Engineer: The target is a DUF1488 domain-containing protein from Methylobacterium: MPLERYTHGSPHYDAGTEGAIRFPMTDGQRVIACEITAEVLRDTFGEDGSDPLDEFLRHRAAIEAAASRAFDVGSFPNDLMELTTADFRGARPS

The starting antibody Fv is: VH: QVQLLESGAELARPGASVKLSCKASGYTFTTAYMQWVRQRPGQGLEWIGAIDPSDGLTRYSQKFKGKATLTADTSSSTASMQLSSLASEDSAVYYCARQEFTIDYWGQGTSVTVSS VL: DIQMTQSPSSLSASLGGKVTITCKANQDISNHLAWYQHKPGKGPRLLIYYASKLQSGISSRFSGSGSGRDYSFSISNLEPEDAATYYCLQTNKEPVTFGGGTKLEIK

Modelled complex:
């Protein structure tokens, strides 16, 4: 079941995890709290020195696609889906 | 000083279409979603759908799929909603509203009246 | 769909008094609840978001509380300008849904 953007909450820095971006997505039935850290952004997209929120917004389509793939094949403890660099391996351009 | 200015009242016949507009000012139009909500006479508020002006992504309430079509023009900072195949039950006041963390600013409403 | 039961549907109160309005969801909405003031001919105005947070520029006479399925909204020291219809909105699940509204009259 693909995830889609949930438009009742914009992407933002997580108050509890410094450098992490939270963004809500939905499968049409429920809202999934998704998170990507600055480290994963840097390791995946290679943009040193960039503000993590700006980097997220530049790569939003790829990140949302990765979240959707991760949701289809995985579980997410603590009601949170944390993206890792592994979630981007299938989308790796070469 | 966020402002959302909605287009003027519409009078339409059954089966017609109308396009409502919502011009945003006082913020960067592409940084927030635009929500659409209606209020039928004597009724409460109903969510219609939303658009992200940055890339045109839309979400609709299932009730309004096929009825409403949302668009956004970033060059004019204007969100629009087309209502198609109008019927008497579509007579209502229609609002646009800005969504950041929450829905924080609303337009003044556009009255749509469908009469035979 | 999440049903929001708002009570009462109408009430009258005196200047300087206090009123409380409630919204109950038919499932947990995890504080994703906002309160709006709506006057005829105008768009709704946000008062309270995330159940209890006061919107910037809104008087501290307005307050919100609650959790889970049960939420309350209060106006203290009522003023003539508080005459309006008040709505709650849940945004925990699509379709996002409003309470039925509470019409407040100041006598």
């Amino acid at each position: 079941m693909p995830l889609e953007r949930y438009t009742h909450g914009s992407p933002h820095y997580d108050a509890g995890t410094e450098g992490a971006i939270r963004f809500p997505m939905t499968d049409g039935q429920r809202v999934i709290a998704c998170e990507i850290t600055a480290e994963v952004l840097r390791d995946t997209f290679g943009e040193d020195g960039s503000d993590p929120l700006d980097e997220f917004l530049r790569h939003r389509a790829a990140i949302e696609a990765a979240a959707s793939r991760a949701f289809d094949v995985g579980s997410f403890p603590n009601d949170l889906m944390e993206l890792t660099t592994a979630d981007f391996r299938g989308a790796r351009p070469s | 000083q966020v402002q959302l200015l909605e287009s003027g009242a519409e009078l339409a016949r059954p089966g017609a279409s109308v396009k409502l507009s919502c011009k945003a000012s006082g913020y960067t139009f592409t940084t927030a979603y635009m929500q659409w909500v209606r209020q039928r006479p004597g009724q409460g508020l109903e969510w219609i759908g939303a658009i992200d002006p940055s890339d045109g992504l839309t979400r609709y309430s299932q009730k309004f799929k096929g009825k409403a079509t949302l668009t956004a023009d970033t060059s004019s900072s204007t969100a629009s909603m087309q209502l198609s195949s109008l019927a008497s039950e579509d007579s209502a006041v229609y609002y646009c509203a800005r969504q950041e963390f929450t829905i924080d600013y609303w337009g003044q409403g556009t009255s749509v009246t469908v009469s035979s | 769909d999440i049903q929001m039961t708002q009570s009462p549907s109408s009430l009258s109160a005196s200047l300087g008094g206090k009123v409380t309005i409630t919204c109950k969801a038919n499932q947990d909405i995890s504080n994703h609840l906002a309160w709006y003031q709506h006057k005829p001919g105008k768009g709704p105005r946000l008062l309270i978001y995330y159940a209890s947070k006061l919107q910037s520029g809104i008087s501290s006479r307005f307050s919100g509380s609650g959790s889970g399925r049960d939420y309350s909204f209060s106006i203290s020291n009522l003023e003539p300008e508080d005459a309006a219809t008040y709505y709650c909105l849940q945004t925990n699940k699509e379709p996002v849904t409003f309470g039925g509204g509470t019409k407040l009259e100041i006598k």

How does it sit?

Analyst: All structures and binding effects here are computed predictions, not measurements. Numbering is sequential along each chain; antibody residues are marked heavy or light, and the rest are the target's.

The antibody grips the loop from Glu4 to His8. Heavy Asp52 and Asp55 form salt bridges with target Arg5, and heavy Asp52 also pairs with target Arg60. Heavy Tyr33 lies against the loop, while heavy Gln35, Trp47 and Gln99 and light Thr91 and Val96 surround target His8.

Engineer: What does heavy Arg59 to Asn do?

Analyst: This CDR-H2 arginine makes a salt bridge with target Glu4 and rests against Thr7. The design ranks far lower than the start, which remains the reference. No reliable binding pose emerges, perhaps because short, neutral asparagine cannot replace those contacts.

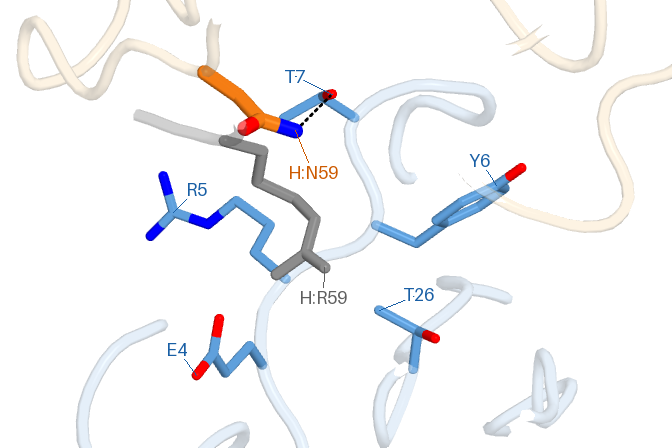
Heavy Arg59 to Asn near target Glu4 and Thr7, with the old side chain gray, the new one orange and target residues blue. Throughout, dashed lines are the polar contacts of just the one model drawn; the text counts only contacts that most of the models share.

Engineer: And heavy Ser54 to Tyr?

Analyst: The serine, also in CDR-H2, has no consistent target contact. Tyrosine outperforms it in silico, giving a new reference. The ring meets target Leu57, probably adding useful hydrophobic burial. Elsewhere, heavy Phe101 gains contact with target His12, and light His32 with target Val31.

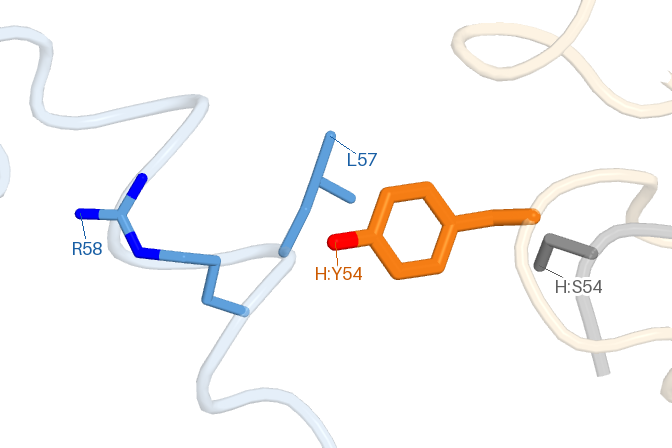
Heavy Ser54 to Tyr beside target Leu57 and Arg58.

Engineer: What about light Asn92 to Met?

Analyst: This CDR-L3 asparagine only grazes target Gln29, Arg30 and Val31. The ranking hardly moves, so the reference stays. Methionine brushes the same residues plus Tyr6, apparently too lightly to matter.

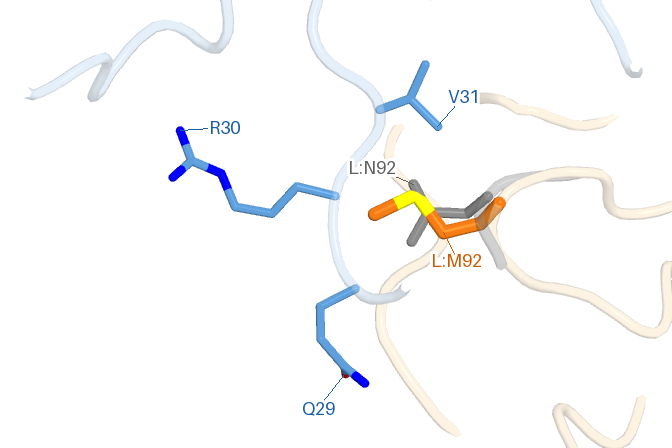
Light Asn92 to Met beside target Gln29, Arg30 and Val31.

Engineer: Suppose we combine heavy Tyr33 to Glu and heavy Tyr54 to Ile?

Analyst: Heavy Tyr33, in CDR-H1, lies against target Arg5, Thr7 and Ser10 and hydrogen-bonds to Arg60; heavy Tyr54 contacts target Leu57. The pair underperforms badly in silico and cannot be placed with confidence. Losing aromatic packing may be responsible, though the two effects cannot be separated.

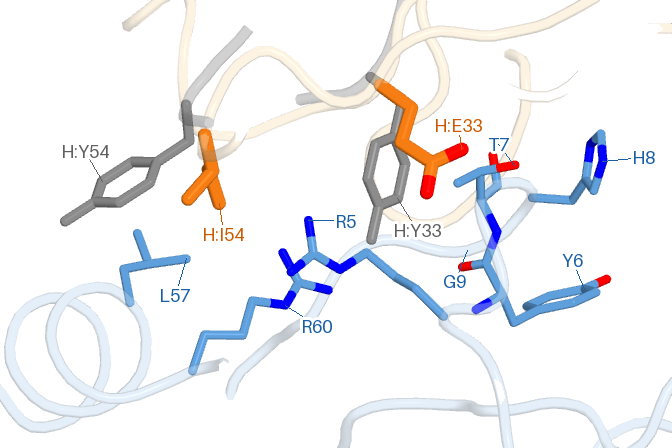
Heavy Tyr33 to Glu and Tyr54 to Ile, overlaid on the reference pose near target Arg5, Leu57 and Arg60.

Engineer: How about heavy Tyr33 to His with light Asn92 to Tyr?

Analyst: The old tyrosine links the target loop and Arg60, while the asparagine skims Gln29 through Val31. This design ranks far below the reference. Its pose is uncertain; histidine may be too short to span those contacts, but the light mutation could also contribute.

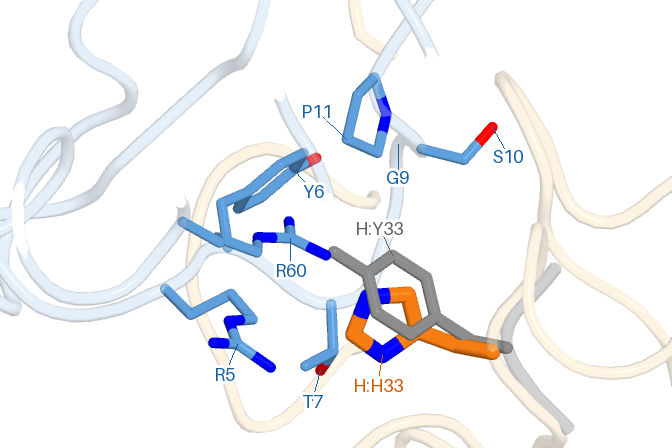
Heavy Tyr33 to His, overlaid on the reference pose near target Arg5, Thr7 and Arg60.

Engineer: What happens with light Glu94 to Leu?

Analyst: In the reference, this CDR-L3 glutamate touches target His8 and hydrogen-bonds to it. Leucine underperforms in silico. The antibody sits differently, with the leucine against target Gly16, suggesting that the polar contact helps set the orientation.

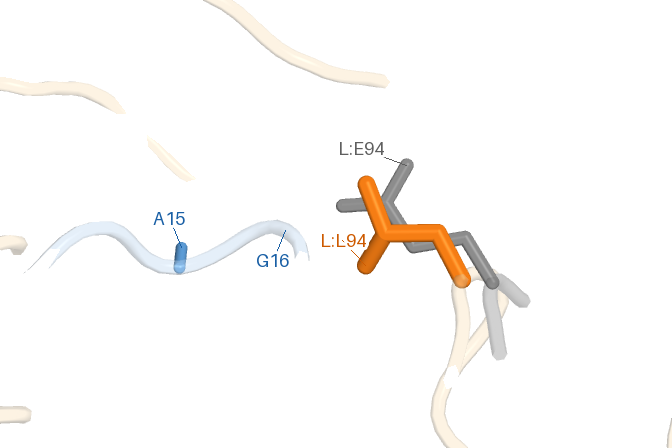
Light Glu94 to Leu near target Ala15 and Gly16, with the old binder overlaid on the new pose.

Engineer: And heavy Tyr33 to Leu plus heavy Arg59 to Ala?

Analyst: Between them, the old residues contact target Glu4, Arg5, Thr7, Ser10 and Arg60. The design ranks much lower and yields no dependable pose. Removing a ring, a hydroxyl and a charge together plausibly leaves the loop too little support.

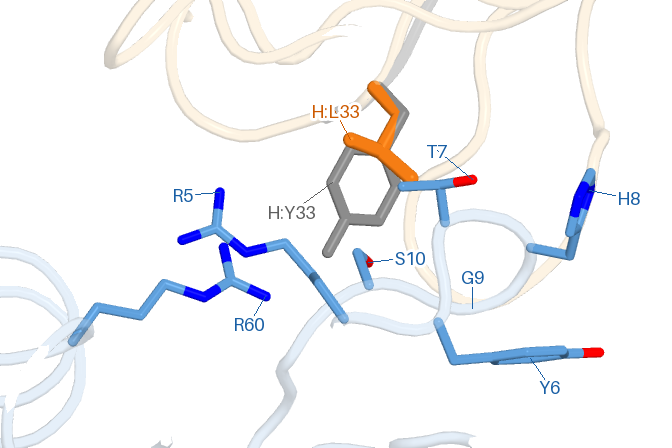
Heavy Tyr33 to Leu, overlaid on the reference pose near target Arg5, Thr7 and Arg60.

Engineer: What does heavy Gln99 to Asp do?

Analyst: This CDR-H3 glutamine sits against target His8 and hydrogen-bonds to its backbone. Aspartate outperforms it by a wide margin in silico and joins the reference. It still touches His8, bonds to the Gly9 backbone, and uses its own backbone to bond to Ser10. Heavy Tyr33 also gains hydrogen bonds with target Tyr6 and Ser10. The shorter side chain seems to let the loop settle more snugly, outweighing losses that include the salt bridge from heavy Arg59 to target Glu4.

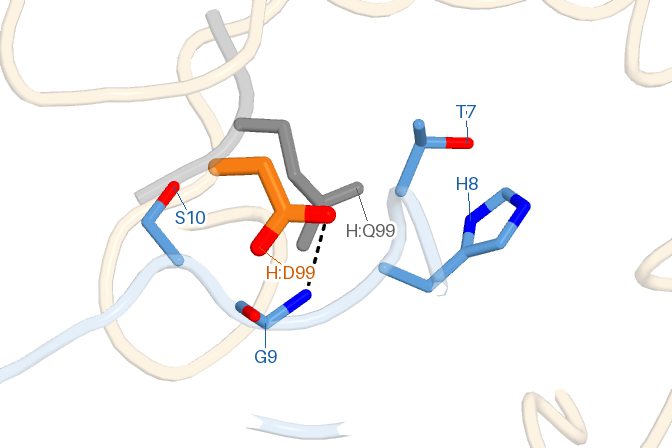
Heavy Gln99 to Asp beside target His8, Gly9 and Ser10.

Engineer: What about heavy Asp99 to Tyr?

Analyst: That replaces the aspartate holding target His8, Gly9 and Ser10. The result ranks far lower, with no trustworthy pose. A bulky ring probably cannot fit so close to the loop's backbone.

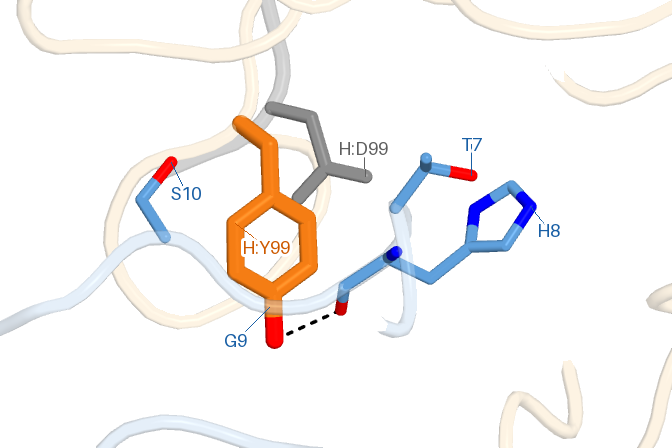
Heavy Asp99 to Tyr with target Thr7 through Ser10.

Engineer: And heavy Tyr33 to Leu on its own?

Analyst: The tyrosine now lines most of the target stretch from Arg5 to Pro11, with hydrogen bonds to Tyr6, Ser10 and Arg60. Leucine ranks lower. It touches Thr7, His8 and Gly9 and keeps the backbone bond to Ser10, but loses the Tyr6 and Arg60 bonds, which likely explains the drop.

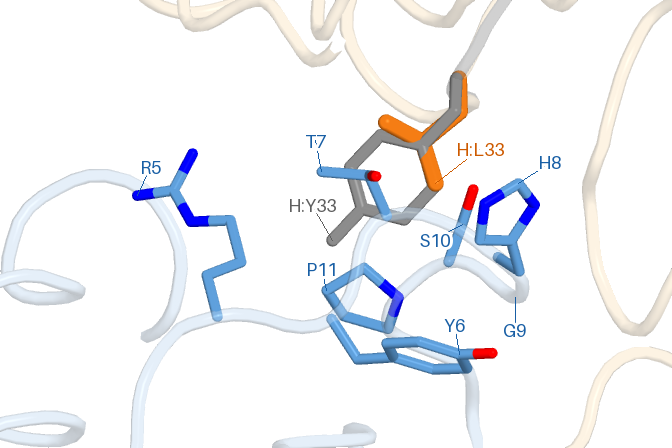
Heavy Tyr33 to Leu along target Arg5 through Pro11.

Engineer: How do heavy Phe101 to Leu and light Lys93 to Leu fare together?

Analyst: The CDR-H3 phenylalanine rests on target His12. The CDR-L3 lysine touches and hydrogen-bonds to Gln29, and its backbone bonds to Tyr6. The design is about level with the reference and is not kept. The leucines preserve the packing and the backbone bond, which may matter more than the lost Gln29 bond or the contacts light Asn92 gives up.

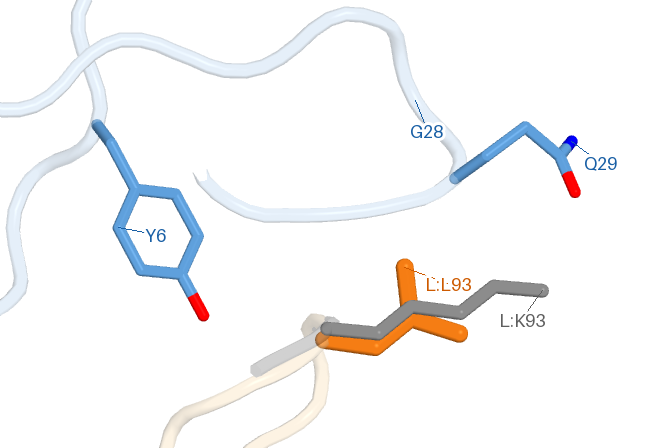
Light Lys93 to Leu near target Tyr6, Gly28 and Gln29.

Engineer: What about heavy Arg59 to His?

Analyst: In this reference, the arginine just leans on target Thr7. Histidine ranks about the same, so arginine stays. The new ring only skims Arg5 and Thr7. With the Glu4 salt bridge already absent, there may be less to lose than in the starting design.

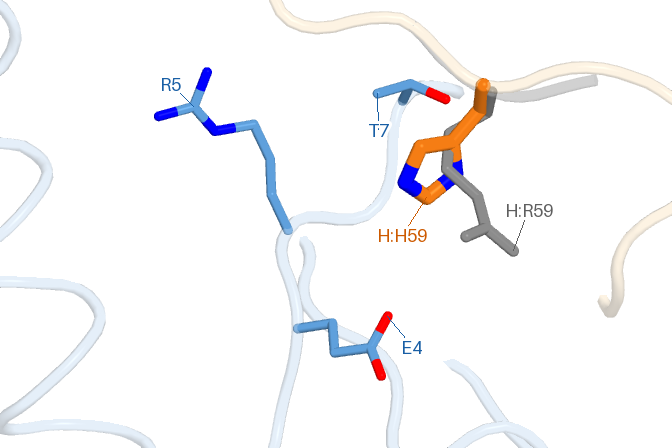
Heavy Arg59 to His near target Glu4, Arg5 and Thr7.

Engineer: And heavy Tyr33 to Trp?

Analyst: Tyrosine covers the target loop and reaches Arg60. Tryptophan underperforms in silico. It keeps much of the loop contact and adds a bond to the Gly9 backbone, but loses Arg60 and Pro11, while light Glu94 lets go of target His8. A larger ring apparently cannot reproduce tyrosine's fit.

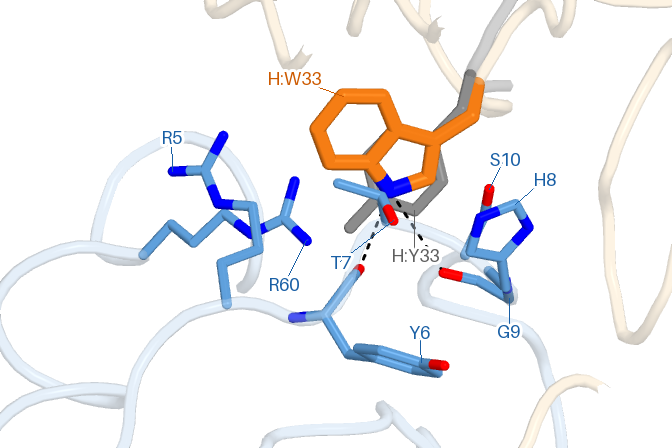
Heavy Tyr33 to Trp with target Arg5 through Ser10 and Arg60.

Engineer: What if heavy Tyr33 to Trp comes with heavy Leu57 to Asn?

Analyst: Like the tyrosine, this CDR-H2 leucine lies against target Arg5. The pair ranks lower than the reference. Asparagine scarcely reaches Arg5, tryptophan again lacks the Arg60 bond, and light Glu94 again loses target His8. Tryptophan underperforms alone, so asparagine's share is unclear.

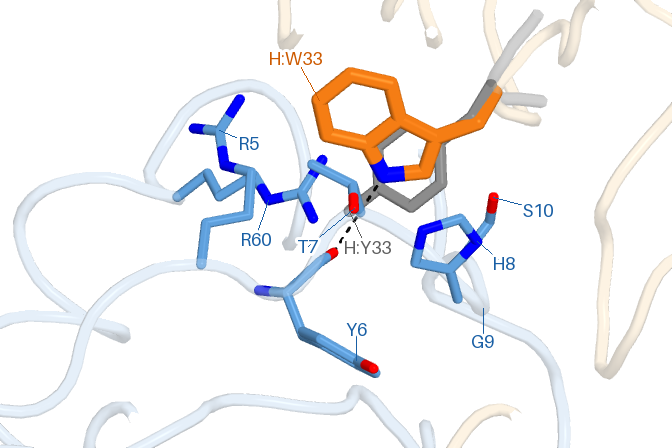
Heavy Tyr33 to Trp in the paired design, near target Arg5, His8 and Arg60.

Engineer: How about heavy Asp52 to Ala with heavy Leu57 to Val?

Analyst: The CDR-H2 aspartate bridges target Arg5 and Arg60, and the leucine contacts Arg5. This design underperforms in silico. Valine retains its contact, whereas alanine only grazes Arg5. The missing salt bridges are the likely cause, although no design isolates that mutation.

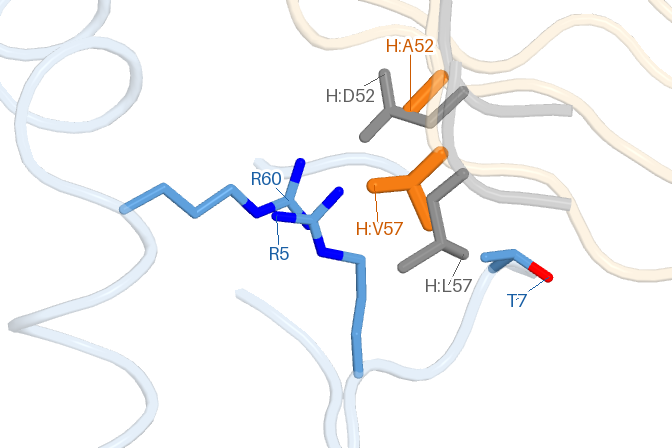
Heavy Asp52 to Ala and Leu57 to Val near target Arg5, Thr7 and Arg60.

Engineer: And heavy Ala32 to Lys with light Asn31 to Asp?

Analyst: The CDR-H1 alanine brushes target Ser10, and the CDR-L1 asparagine has no stable contact. The design ranks higher, so both mutations enter the reference. Neither new residue engages the target more than before, though heavy Arg59 regains its salt bridge with target Glu4. The mutated residues' own contacts do not explain the gain, and neither can be credited alone.

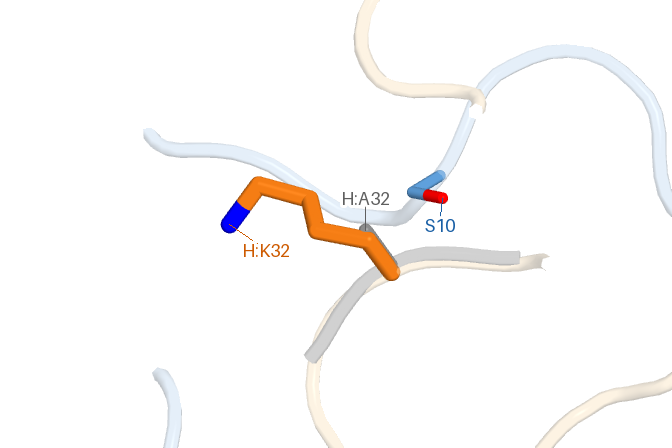
Heavy Ala32 to Lys beside target Ser10.

Engineer: What does light Val96 to Leu do?

Analyst: This CDR-L3 valine sits against target His8. The ranking is essentially unchanged, and valine stays. Leucine keeps the contact while the histidine trades partners: heavy Thr102, heavy Tyr33 and light Thr91 gain interactions, and heavy Gln35, heavy Trp47 and light Glu94 lose some. These shifts may roughly cancel.

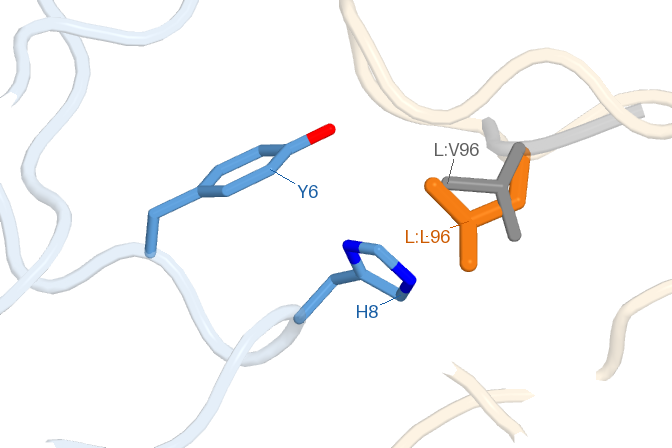
Light Val96 to Leu near target Tyr6 and His8.

Engineer: Which design ranks highest overall?

Analyst: The one carrying heavy Ala32 to Lys, Ser54 to Tyr and Gln99 to Asp, plus light Asn31 to Asp. It far outperforms the start in silico, with a confidently predicted interface: VH: QVQLLESGAELARPGASVKLSCKASGYTFTTKYMQWVRQRPGQGLEWIGAIDPYDGLTRYSQKFKGKATLTADTSSSTASMQLSSLASEDSAVYYCARDEFTIDYWGQGTSVTVSS VL: DIQMTQSPSSLSASLGGKVTITCKANQDISDHLAWYQHKPGKGPRLLIYYASKLQSGISSRFSGSGSGRDYSFSISNLEPEDAATYYCLQTNKEPVTFGGGTKLEIK

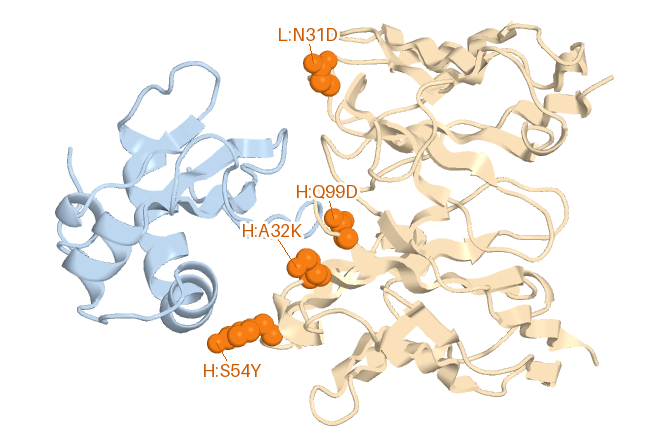
The final complex, with the target pale blue, the binder pale orange and side chains that differ from the start as orange spheres.

Engineer: So what does this target want from a binder?

Analyst: The predictions favor a close, hydrogen-bonded fit to its loop from Glu4 to His12. That means a short aspartate at heavy 99 against the loop's backbone, and tyrosine at heavy 33 spanning the loop and target Arg60. They also favor acidic heavy Asp52 facing the target's arginines, polar light Glu94 at target His8, and an aromatic ring at heavy 54 against target Leu57. Heavy Lys32 and light Asp31 help as a pair, for unclear reasons.

Light 92, 93 and 96 and heavy 101 tolerate some hydrophobic swaps without benefit. Heavy 59 accepts histidine when its salt bridge is absent, but asparagine there fares poorly in the starting design. The predictions argue against bulk at heavy 99, replacing heavy Tyr33, and stripping polar partners from target Arg5, His8 and Arg60.